Researcher: This site asks a binder to cover greasy side chains on both helix and strand while also satisfying the charged and polar groups around them. The target is dihydrodipicolinate reductase from Alphaproteobacteria, and the starting design is a helical minibinder of 94 residues.

Target sequence: MKHLAWPVIWSMFFLPSVVTSAPSGGMTEAQLTDLLKNGATLQLGGEGQGYSGSLKLNKNGKGNGKAKTVDGTEISLKGTWSIKGDQFCRKWKGIDGGNEVCETWVLTSPRSVDVYKGDQKIGVNSW

Starting binder: SEVEEAIDRLFGNATIGEAISRIKEFEEAAEALSKYLTKYSIKLAAAIKLLREAREALEKDPGKYDEAIRKVERFFRKFLEIFRLVLAYVQSQQ

Predicted starting complex, target first:
């Protein structure tokens, strides 16, 4: 039983990737730098996202925060961030396998963004 | 429900040591998978935390078996939700 279920679960997550382009109109390096150069406190997710939380980005490149899923499970966010070209890059302990993820931020209002990895929307940040 | 049946089949006759080992297997697999599913990073991190807490509770106190299994049940409910979202995404690419 467990052998059959295990291979099926793995194979579903290794389907070939569809190559698509990142959304146009993301924040530039200059815009990201202006927003984040002195640090920031971000609100993460919210209604319709399945989670909410907050994240403090320190100007020294460290970050910490918390997020909570709708069933009340809370996770800690801790690690590092940087701006690399027109992308916000971050590495949170115990998230995404500990890998760095670089994001394109697309303004949806003066104080909120949709967050993309490639063409895939992965979240919402606001301040 | 399907999750309750799966839990019974996986853990109904398990010893405490077997339960700990099975929880650890799911924990390791979910951690390995999380780097490929960045869209669901927060949800996956939350699900993995439930497994870790269940395993740690059993390692510390076998009398917390029911508490641990309830956390494993919550993991499966979260994981199935993510699975449904992944399937919907894959189907939308056809």
């Amino acid at each position: 039983m467990k052998h059959l279920a295990w291979p099926v679960i793995w194979s579903m997550f290794f389907l070939p990737s569809v190559v698509t382009s990142a959304p146009s109109g993301g924040m530039t390096e200059a815009q990201l730098t202006d927003l984040l150069k002195n640090g920031a406190t971000l609100q993460l997710g919210g209604e319709g996202q399945g989670y909410s939380g907050s994240l403090k980005l320190n100007k020294n490149g460290k970050g910490n925060g918390k997020a909570k899923t709708v069933d009340g499970t809370e996770i800690s966010l801790k690690g590092t961030w940087s701006i690399k070209g027109d992308q916000f890059c971050r590495k949170w302990k115990g998230i995404d396998g500990g890998n760095e993820v670089c994001e394109t931020w697309v303004l949806t209002s003066p104080r909120s963004v949709d967050v993309y990895k490639g063409d895939q929307k992965i979240g919402v940040n606001s301040w | 429900s399907e999750v309750e049946e799966a839990i019974d089949r996986l853990f109904g006759n398990a010893t405490i040591g077997e339960a700990i080992s099975r929880i650890k297997e799911f924990e390791e697999a979910a951690e390995a998978l999380s780097k490929y599913l960045t869209k669901y990073s927060i949800k996956l991190a939350a699900a993995i935390k439930l497994l870790r807490e269940a395993r740690e509770a059993l390692e510390k106190d076998p009398g917390k078996y029911d508490e641990a299994i309830r956390k494993v049940e919550r993991f499966f409910r979260k994981f199935l939700e993510i699975f449904r979202l992944v399937l919907a995404y894959v189907q939308s690419q056809q």

Modeller: Every structure and every effect on binding here comes from computation rather than experiment. Each candidate is made by editing the best binder so far, the reference, and is compared with it.

Researcher: Binder Lys35 grazes the target near Asp96, Ile42 sits against target Tyr51, Ala67 and Ile75, and Ala46 meets target Thr73. Assume p.Lys35Gly + p.Ile42Arg + p.Ala46Leu were introduced. Is binding predicted to drop?

Modeller: Yes, it is predicted to drop, and no reliable bound arrangement emerges. A charged arginine may suit that hydrophobic patch poorly, though the other edits could also be responsible.

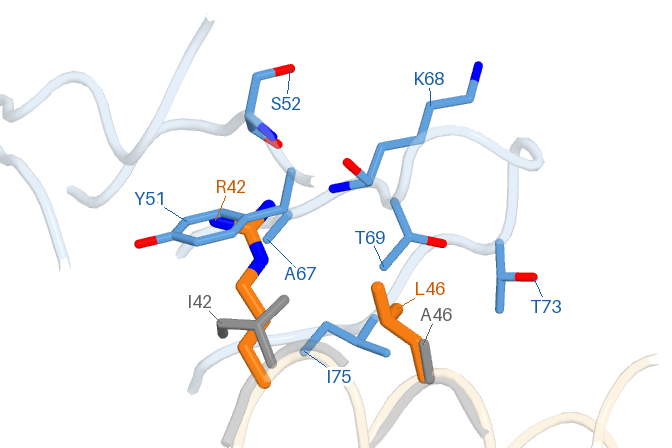
The edits p.Ile42Arg + p.Ala46Leu are laid onto the reference pose near target Tyr51, Ala67, Thr73 and Ile75, with old side chains gray, new ones orange and target residues blue. Here and below, any dashes link polar atoms that lie close in one sampled model; the text goes by what most predictions agree on, which may be fewer bonds.

Researcher: Binder Lys39, in a loop, touches target Gln120 and Ile122 and hydrogen-bonds to the backbone of target Lys121. Is p.Lys39Tyr expected to increase affinity?

Modeller: No; a decrease is expected. The candidate cannot be placed with confidence, but a broad aromatic ring may fit here less easily than flexible lysine.

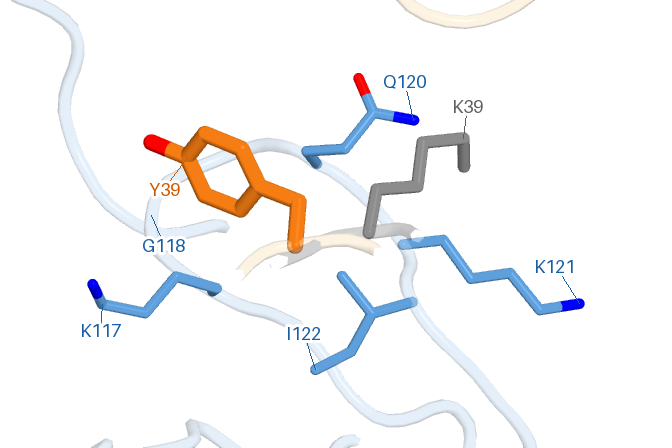
The edit p.Lys39Tyr is shown beside target Lys117, Gln120, Lys121 and Ile122.

Researcher: Neither binder Ile16, in helix 2, nor Leu37, in the following loop, has a steady target contact. Can p.Ile16Pro + p.Leu37Gln be regarded as beneficial for engaging the target?

Modeller: Yes, it is predicted to be beneficial, and this becomes the reference. Gln37 brushes target Phe13, Asp96 and Gln120, while Pro16 makes no lasting contact. Binder Phe76 and Phe79 gain packing against target Trp6, and binder Ile82 against target Phe13, although binder Thr38 loses its hydrogen bond to target Lys117. The benefit may come from better seating of helix 4, and neither edit can be credited alone.

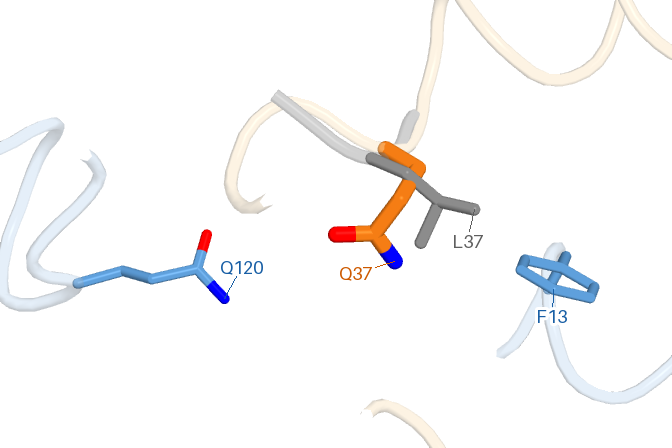
The edit p.Leu37Gln is shown with target Phe13 and Gln120.

Researcher: Binder Lys39 now touches target Gln120 and still bonds to the backbone of target Lys121. Is p.Lys39Pro harmful or helpful to the complex?

Modeller: Harmful, by prediction, with no dependable pose. Proline restricts the backbone and cannot donate a hydrogen bond, which may matter in this particular reference.

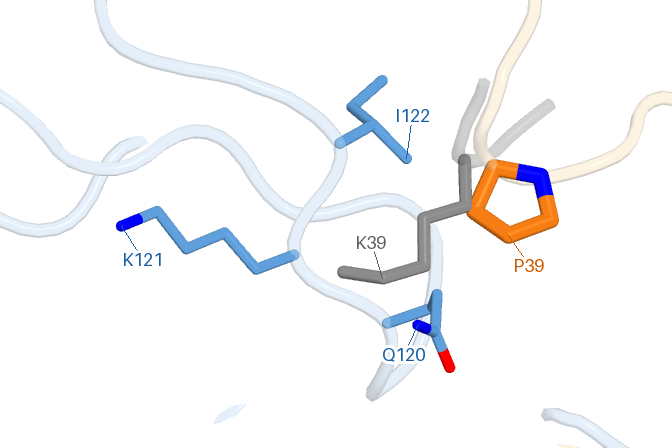
The edit p.Lys39Pro is shown near target Gln120, Lys121 and Ile122.

Researcher: Binder Leu50, in helix 3, rests on target Thr73. Binder Lys78, in helix 4, hydrogen-bonds to target Thr69 and forms a salt bridge with target Asp71. Assume p.Leu50Gln + p.Lys78Val were introduced. Is binding predicted to drop?

Modeller: Yes, a drop is predicted, and the placement becomes uncertain. Valine cannot replace either polar interaction of lysine, a plausible cost, but losing leucine's packing could also contribute.

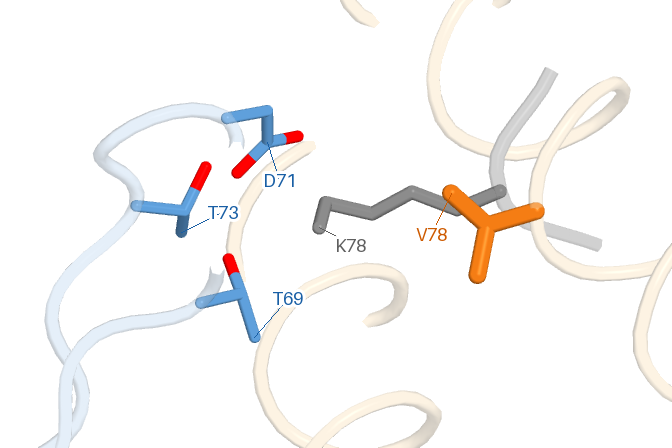
The edit p.Lys78Val is shown with target Thr69, Asp71 and Thr73.

Researcher: Binder Lys39 and Leu50 have those same contacts, and Lys43 lies against target Gly50. Is p.Lys39Asn + p.Lys43Thr + p.Leu50Tyr expected to increase affinity?

Modeller: No; affinity is expected to fall. Shorter side chains might miss the surfaces the lysines reach, or tyrosine might crowd target Thr73. There is no trustworthy pose to decide between these ideas.

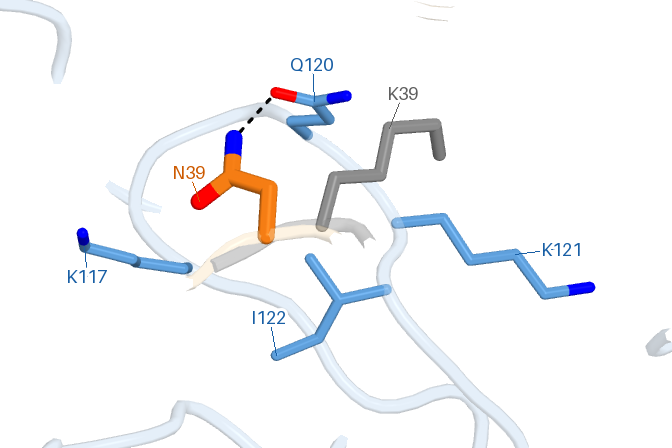
The edit p.Lys39Asn is shown beside target Lys117, Gln120, Lys121 and Ile122.

Researcher: In binder helix 2, Phe26 contacts target Trp6, and Ser34 hydrogen-bonds to the backbone of target Gly97. Can p.Phe26Tyr + p.Ser34Arg be regarded as beneficial?

Modeller: No, it is predicted to be strongly detrimental, leaving the binding mode unresolved. Arginine may be too large where serine approaches the backbone, and tyrosine's added hydroxyl may lack a partner.

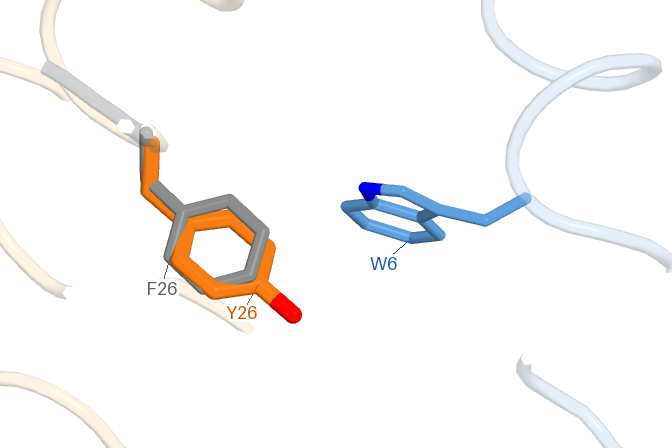
The edit p.Phe26Tyr is laid onto the reference pose beside target Trp6.

Researcher: Binder Glu2 has no steady contact, Leu33 nestles among target Trp10, Phe13 and Phe14, and Lys49 lies along target Glu74, bonding to its backbone. Is p.Glu2Asp + p.Leu33Gly + p.Lys49Gly harmful or helpful?

Modeller: Very harmful in the prediction, and no convincing complex results. The glycines remove contacting side chains and tend to destabilize helices, so both packing and fold may suffer.

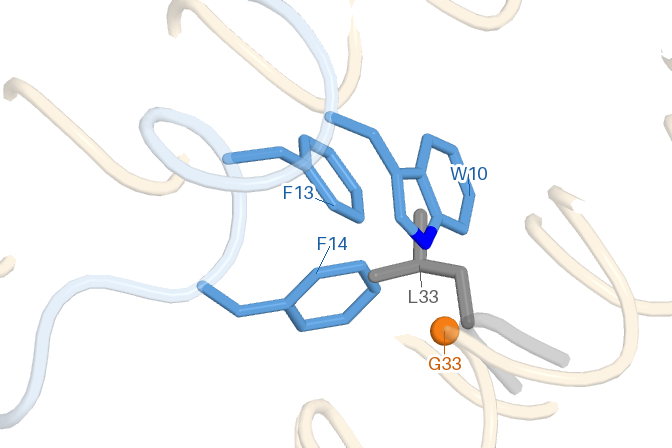
The edit p.Leu33Gly is shown with target Trp10, Phe13 and Phe14.

Researcher: Binder Glu2 still lacks a partner, Ile42 covers target Tyr51, Ala67 and Ile75, and Val86 touches target Phe13. Assume p.Glu2Ala + p.Ile42Leu + p.Val86Ile were introduced. Is binding predicted to drop?

Modeller: Yes, it is predicted to drop sharply, with no reliable placement. Both interface edits preserve hydrophobicity, which suggests that branching and size matter, though no edit is isolated.

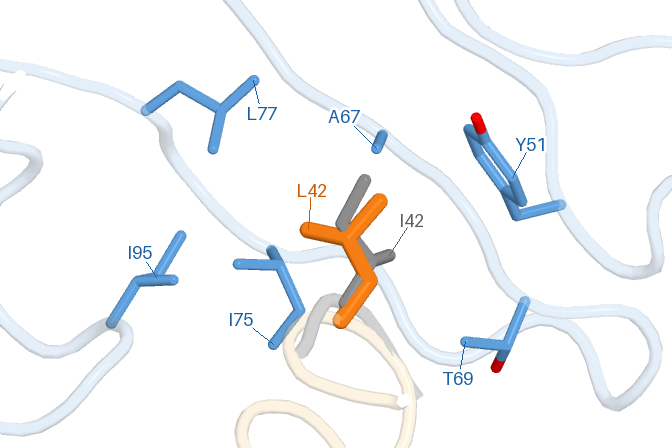
The edit p.Ile42Leu is shown among target Tyr51, Ala67, Ile75 and Ile95.

Researcher: Binder Phe79, in helix 4, touches target Trp6, Ile9 and Phe13. Is p.Phe79Leu expected to increase affinity?

Modeller: Yes, an increase is expected, and the edit is carried forward. Leu79 sits against target Ile9 and Met12. Binder Phe26 moves from target Trp6 to Ala5, binder Ala29 from target Trp10 to Trp6, and binder Leu33 gains target Ile9, while binder Phe76 loses target Trp6. The smaller hydrophobic side chain may let the helices settle together more comfortably.

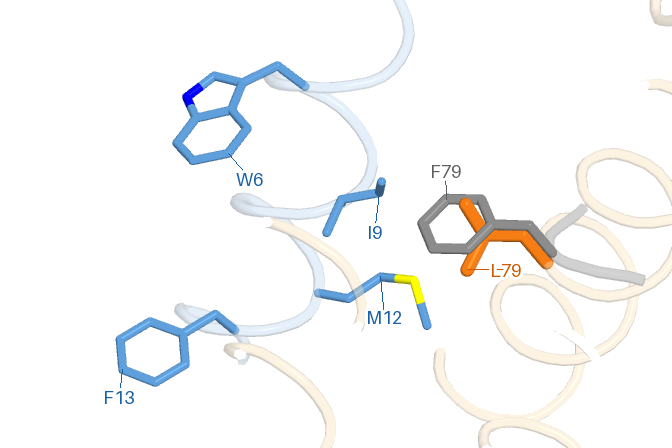
The edit p.Phe79Leu is shown with target Trp6, Ile9, Met12 and Phe13.

Researcher: In this reference, binder Lys39 still meets target Gln120 and the backbone of target Lys121. Can p.Lys39Pro be regarded as beneficial here?

Modeller: Yes, it is now predicted to be beneficial and joins the reference. Pro39 gives up the hydrogen bond but contacts target Gln120 and Ile122. Binder Tyr89 gains a hydrogen bond to target Asp119, Phe26 regains target Trp6, and Ala45 trades target Ile75 for Ile95. Only p.Phe79Leu separates this from the earlier proline candidate, so packing elsewhere seems to determine what the loop tolerates.

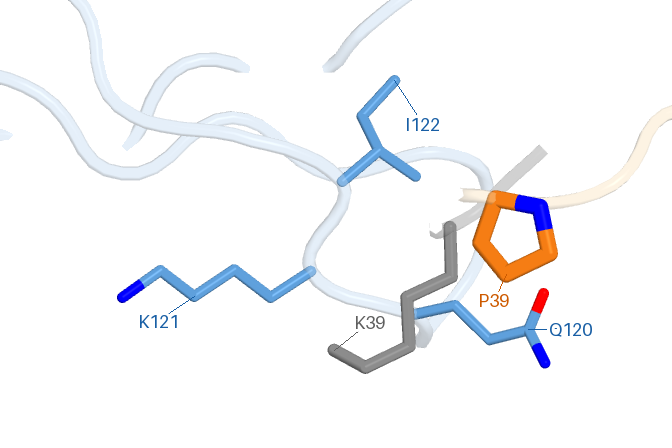
The edit p.Lys39Pro is shown beside target Gln120, Lys121 and Ile122.

Researcher: Binder Arg9, in helix 1, only skims target Leu4, while Pro39 rests on target Gln120 and Ile122. Is p.Arg9His + p.Pro39Asp harmful or helpful?

Modeller: Helpful, as computed, and both edits are kept. Asp39 retains that packing and adds a salt bridge to target Lys117, while His9 has no steady contact. The pose shifts, so target Trp6 meets binder Glu2 and Ala6 instead of Phe26 and Ala29. The charge pair is a plausible reason, though the second edit and the shift complicate the attribution.

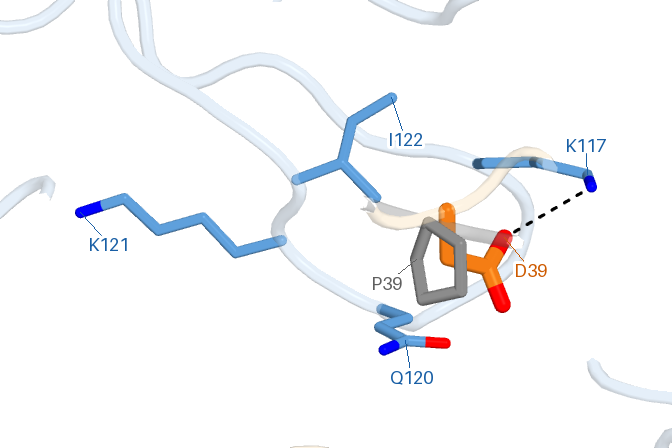
The edit p.Pro39Asp is shown with target Lys117, Gln120 and Ile122.

Researcher: Binder Ala30 lightly touches target Trp10, and Ser41, in helix 3, hydrogen-bonds to target Arg90 and Asp96. Assume p.Ala30Ile + p.Ser41His were introduced. Is binding predicted to drop?

Modeller: Yes, a steep drop is predicted, and the pose is no longer well defined. Both edits enlarge small residues, so crowding is plausible, and histidine may be unable to reproduce serine's bonding geometry.

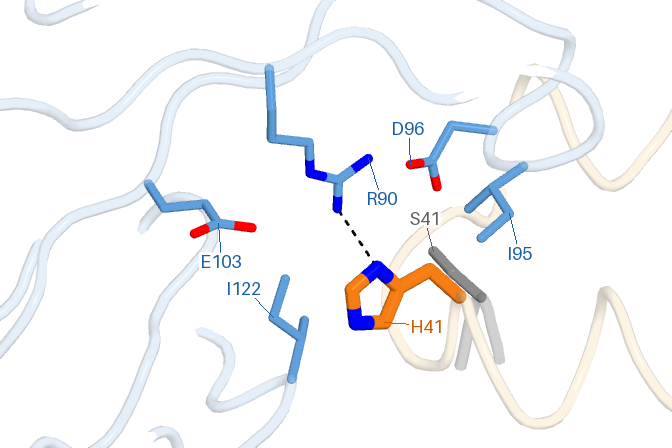
The edit p.Ser41His is shown near target Arg90, Ile95 and Asp96.

Researcher: Binder Glu4 and His9 lack steady contacts, while Asp39 pairs with target Lys117 and touches target Gln120 and Ile122. Is p.Glu4Phe + p.His9Arg + p.Asp39Glu expected to increase affinity?

Modeller: Yes, an increase is expected, making this the reference. Glu39 keeps those contacts and also packs against target Lys117. The restored Arg9 reaches target Met1, and Phe4 finds no steady partner. The pose shifts again: binder Glu2 and Ala6 leave target Trp6, binder Ala29 returns to it, and binder Phe26 and Leu79 pick up target Ala5 and Met12, respectively. Glutamate's extra reach may accommodate both the salt bridge and this packing, but the credit belongs to the combination.

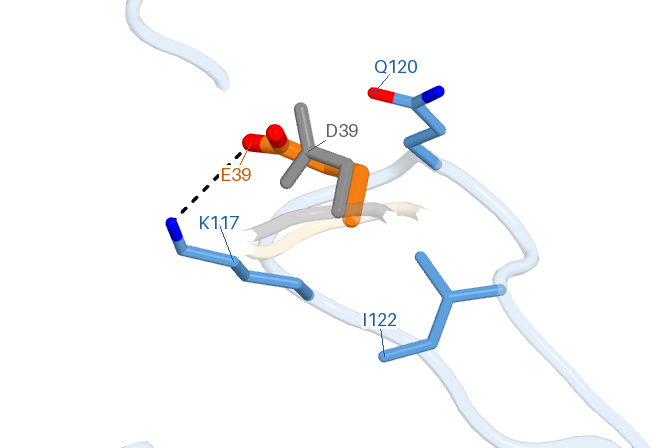
The edit p.Asp39Glu is shown beside target Lys117, Gln120 and Ile122.

Researcher: Binder Ala47, in helix 3, makes no consistent target contact. Can p.Ala47Leu be regarded as beneficial?

Modeller: No, it is predicted to be highly detrimental, with no credible pose. Target contacts do not explain this; the extra bulk might disturb the binder's own packing.

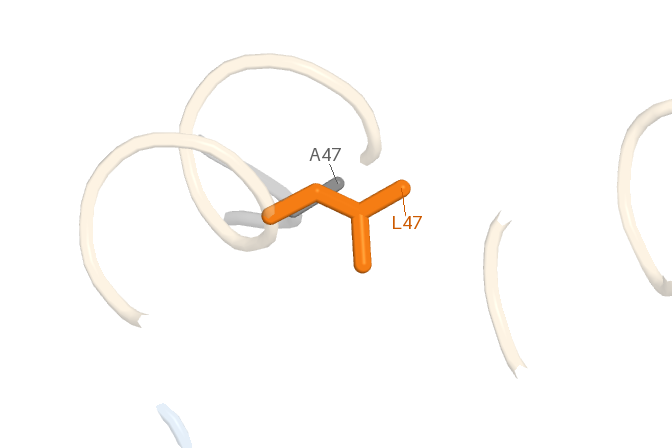
The edit p.Ala47Leu is shown with no target residue close enough to draw.

Researcher: Binder Leu10 touches target Met1, and Lys43 lies against target Gly50 while hydrogen-bonding to the backbone of target Gln49. Is p.Leu10Tyr + p.Lys43Ala harmful or helpful?

Modeller: Markedly harmful, by prediction, and the binder's position is left in doubt. Alanine cannot supply lysine's reach or side-chain hydrogen bonding, and tyrosine may be too bulky for leucine's place. Either could be responsible.

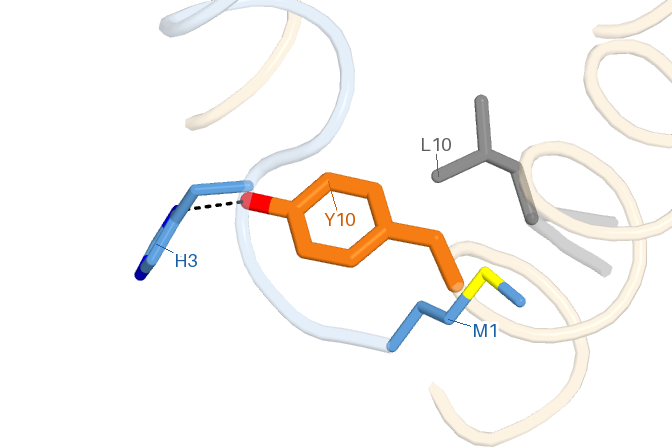
The edit p.Leu10Tyr is shown with target Met1 and His3.

Researcher: Binder Leu80, in helix 4, has no persistent target contact. Assume p.Leu80Pro were introduced. Is binding predicted to drop?

Modeller: No, it is predicted to stay about level, and the reference is unchanged. Pro80 also lacks a steady contact, but the pose shifts. Binder Thr38 and Phe75 gain packing against target Lys117 and Asp71, respectively, and binder Glu39 hydrogen-bonds to target Gln120, while helix 2 loses contacts with target Ala5, Trp6 and Phe13. These changes may offset each other, though proline remains a risk within a helix.

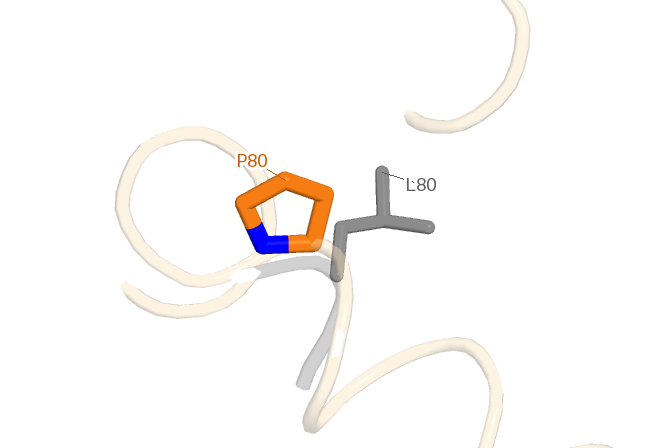
The edit p.Leu80Pro is shown with the old binder laid onto the new pose and no target residue near enough to draw.

Researcher: Which design comes out best overall?

Modeller: The one carrying p.Glu4Phe + p.Ile16Pro + p.Leu37Gln + p.Lys39Glu + p.Phe79Leu relative to the start. Its predicted binding is far better, and its interface is modelled with confidence.

Final binder: SEVFEAIDRLFGNATPGEAISRIKEFEEAAEALSKYQTEYSIKLAAAIKLLREAREALEKDPGKYDEAIRKVERFFRKLLEIFRLVLAYVQSQQ

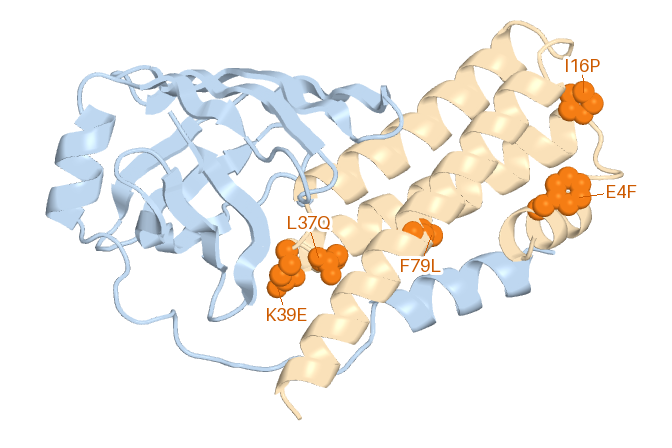
The whole final complex is shown with the target pale blue, the binder pale orange and side chains that differ from the start as orange spheres.

Researcher: What does this target want from a binder?

Modeller: The predictions favor closely fitted hydrophobic side chains on two surfaces. Binder Phe26, Ala29, Leu33 and Leu79 cover the target's helical Ala5, Trp6, Ile9, Met12 and Phe13, with leucine preferred to phenylalanine at 79. Binder Ile42 covers the target's strand patch of Tyr51, Ala67 and Ile75.

Around these, they favor matched polar groups: an acid at binder 39 facing target Lys117, small serines at 34 and 41 for target Gly97, Arg90 and Asp96, lysines at 43 and 49 reaching the target backbone, and basic residues at 74 and 78 beside target Asp71.

They disfavor added bulk at binder 47 and tyrosine at 39. Less certainly, because the evidence comes from combined edits, they disfavor enlarging the small contact residues, reshaping Ile42, or cutting contacting side chains back to glycine. Loop preferences can depend on packing elsewhere, so a choice such as proline at 39 is best judged in the binder that will carry it.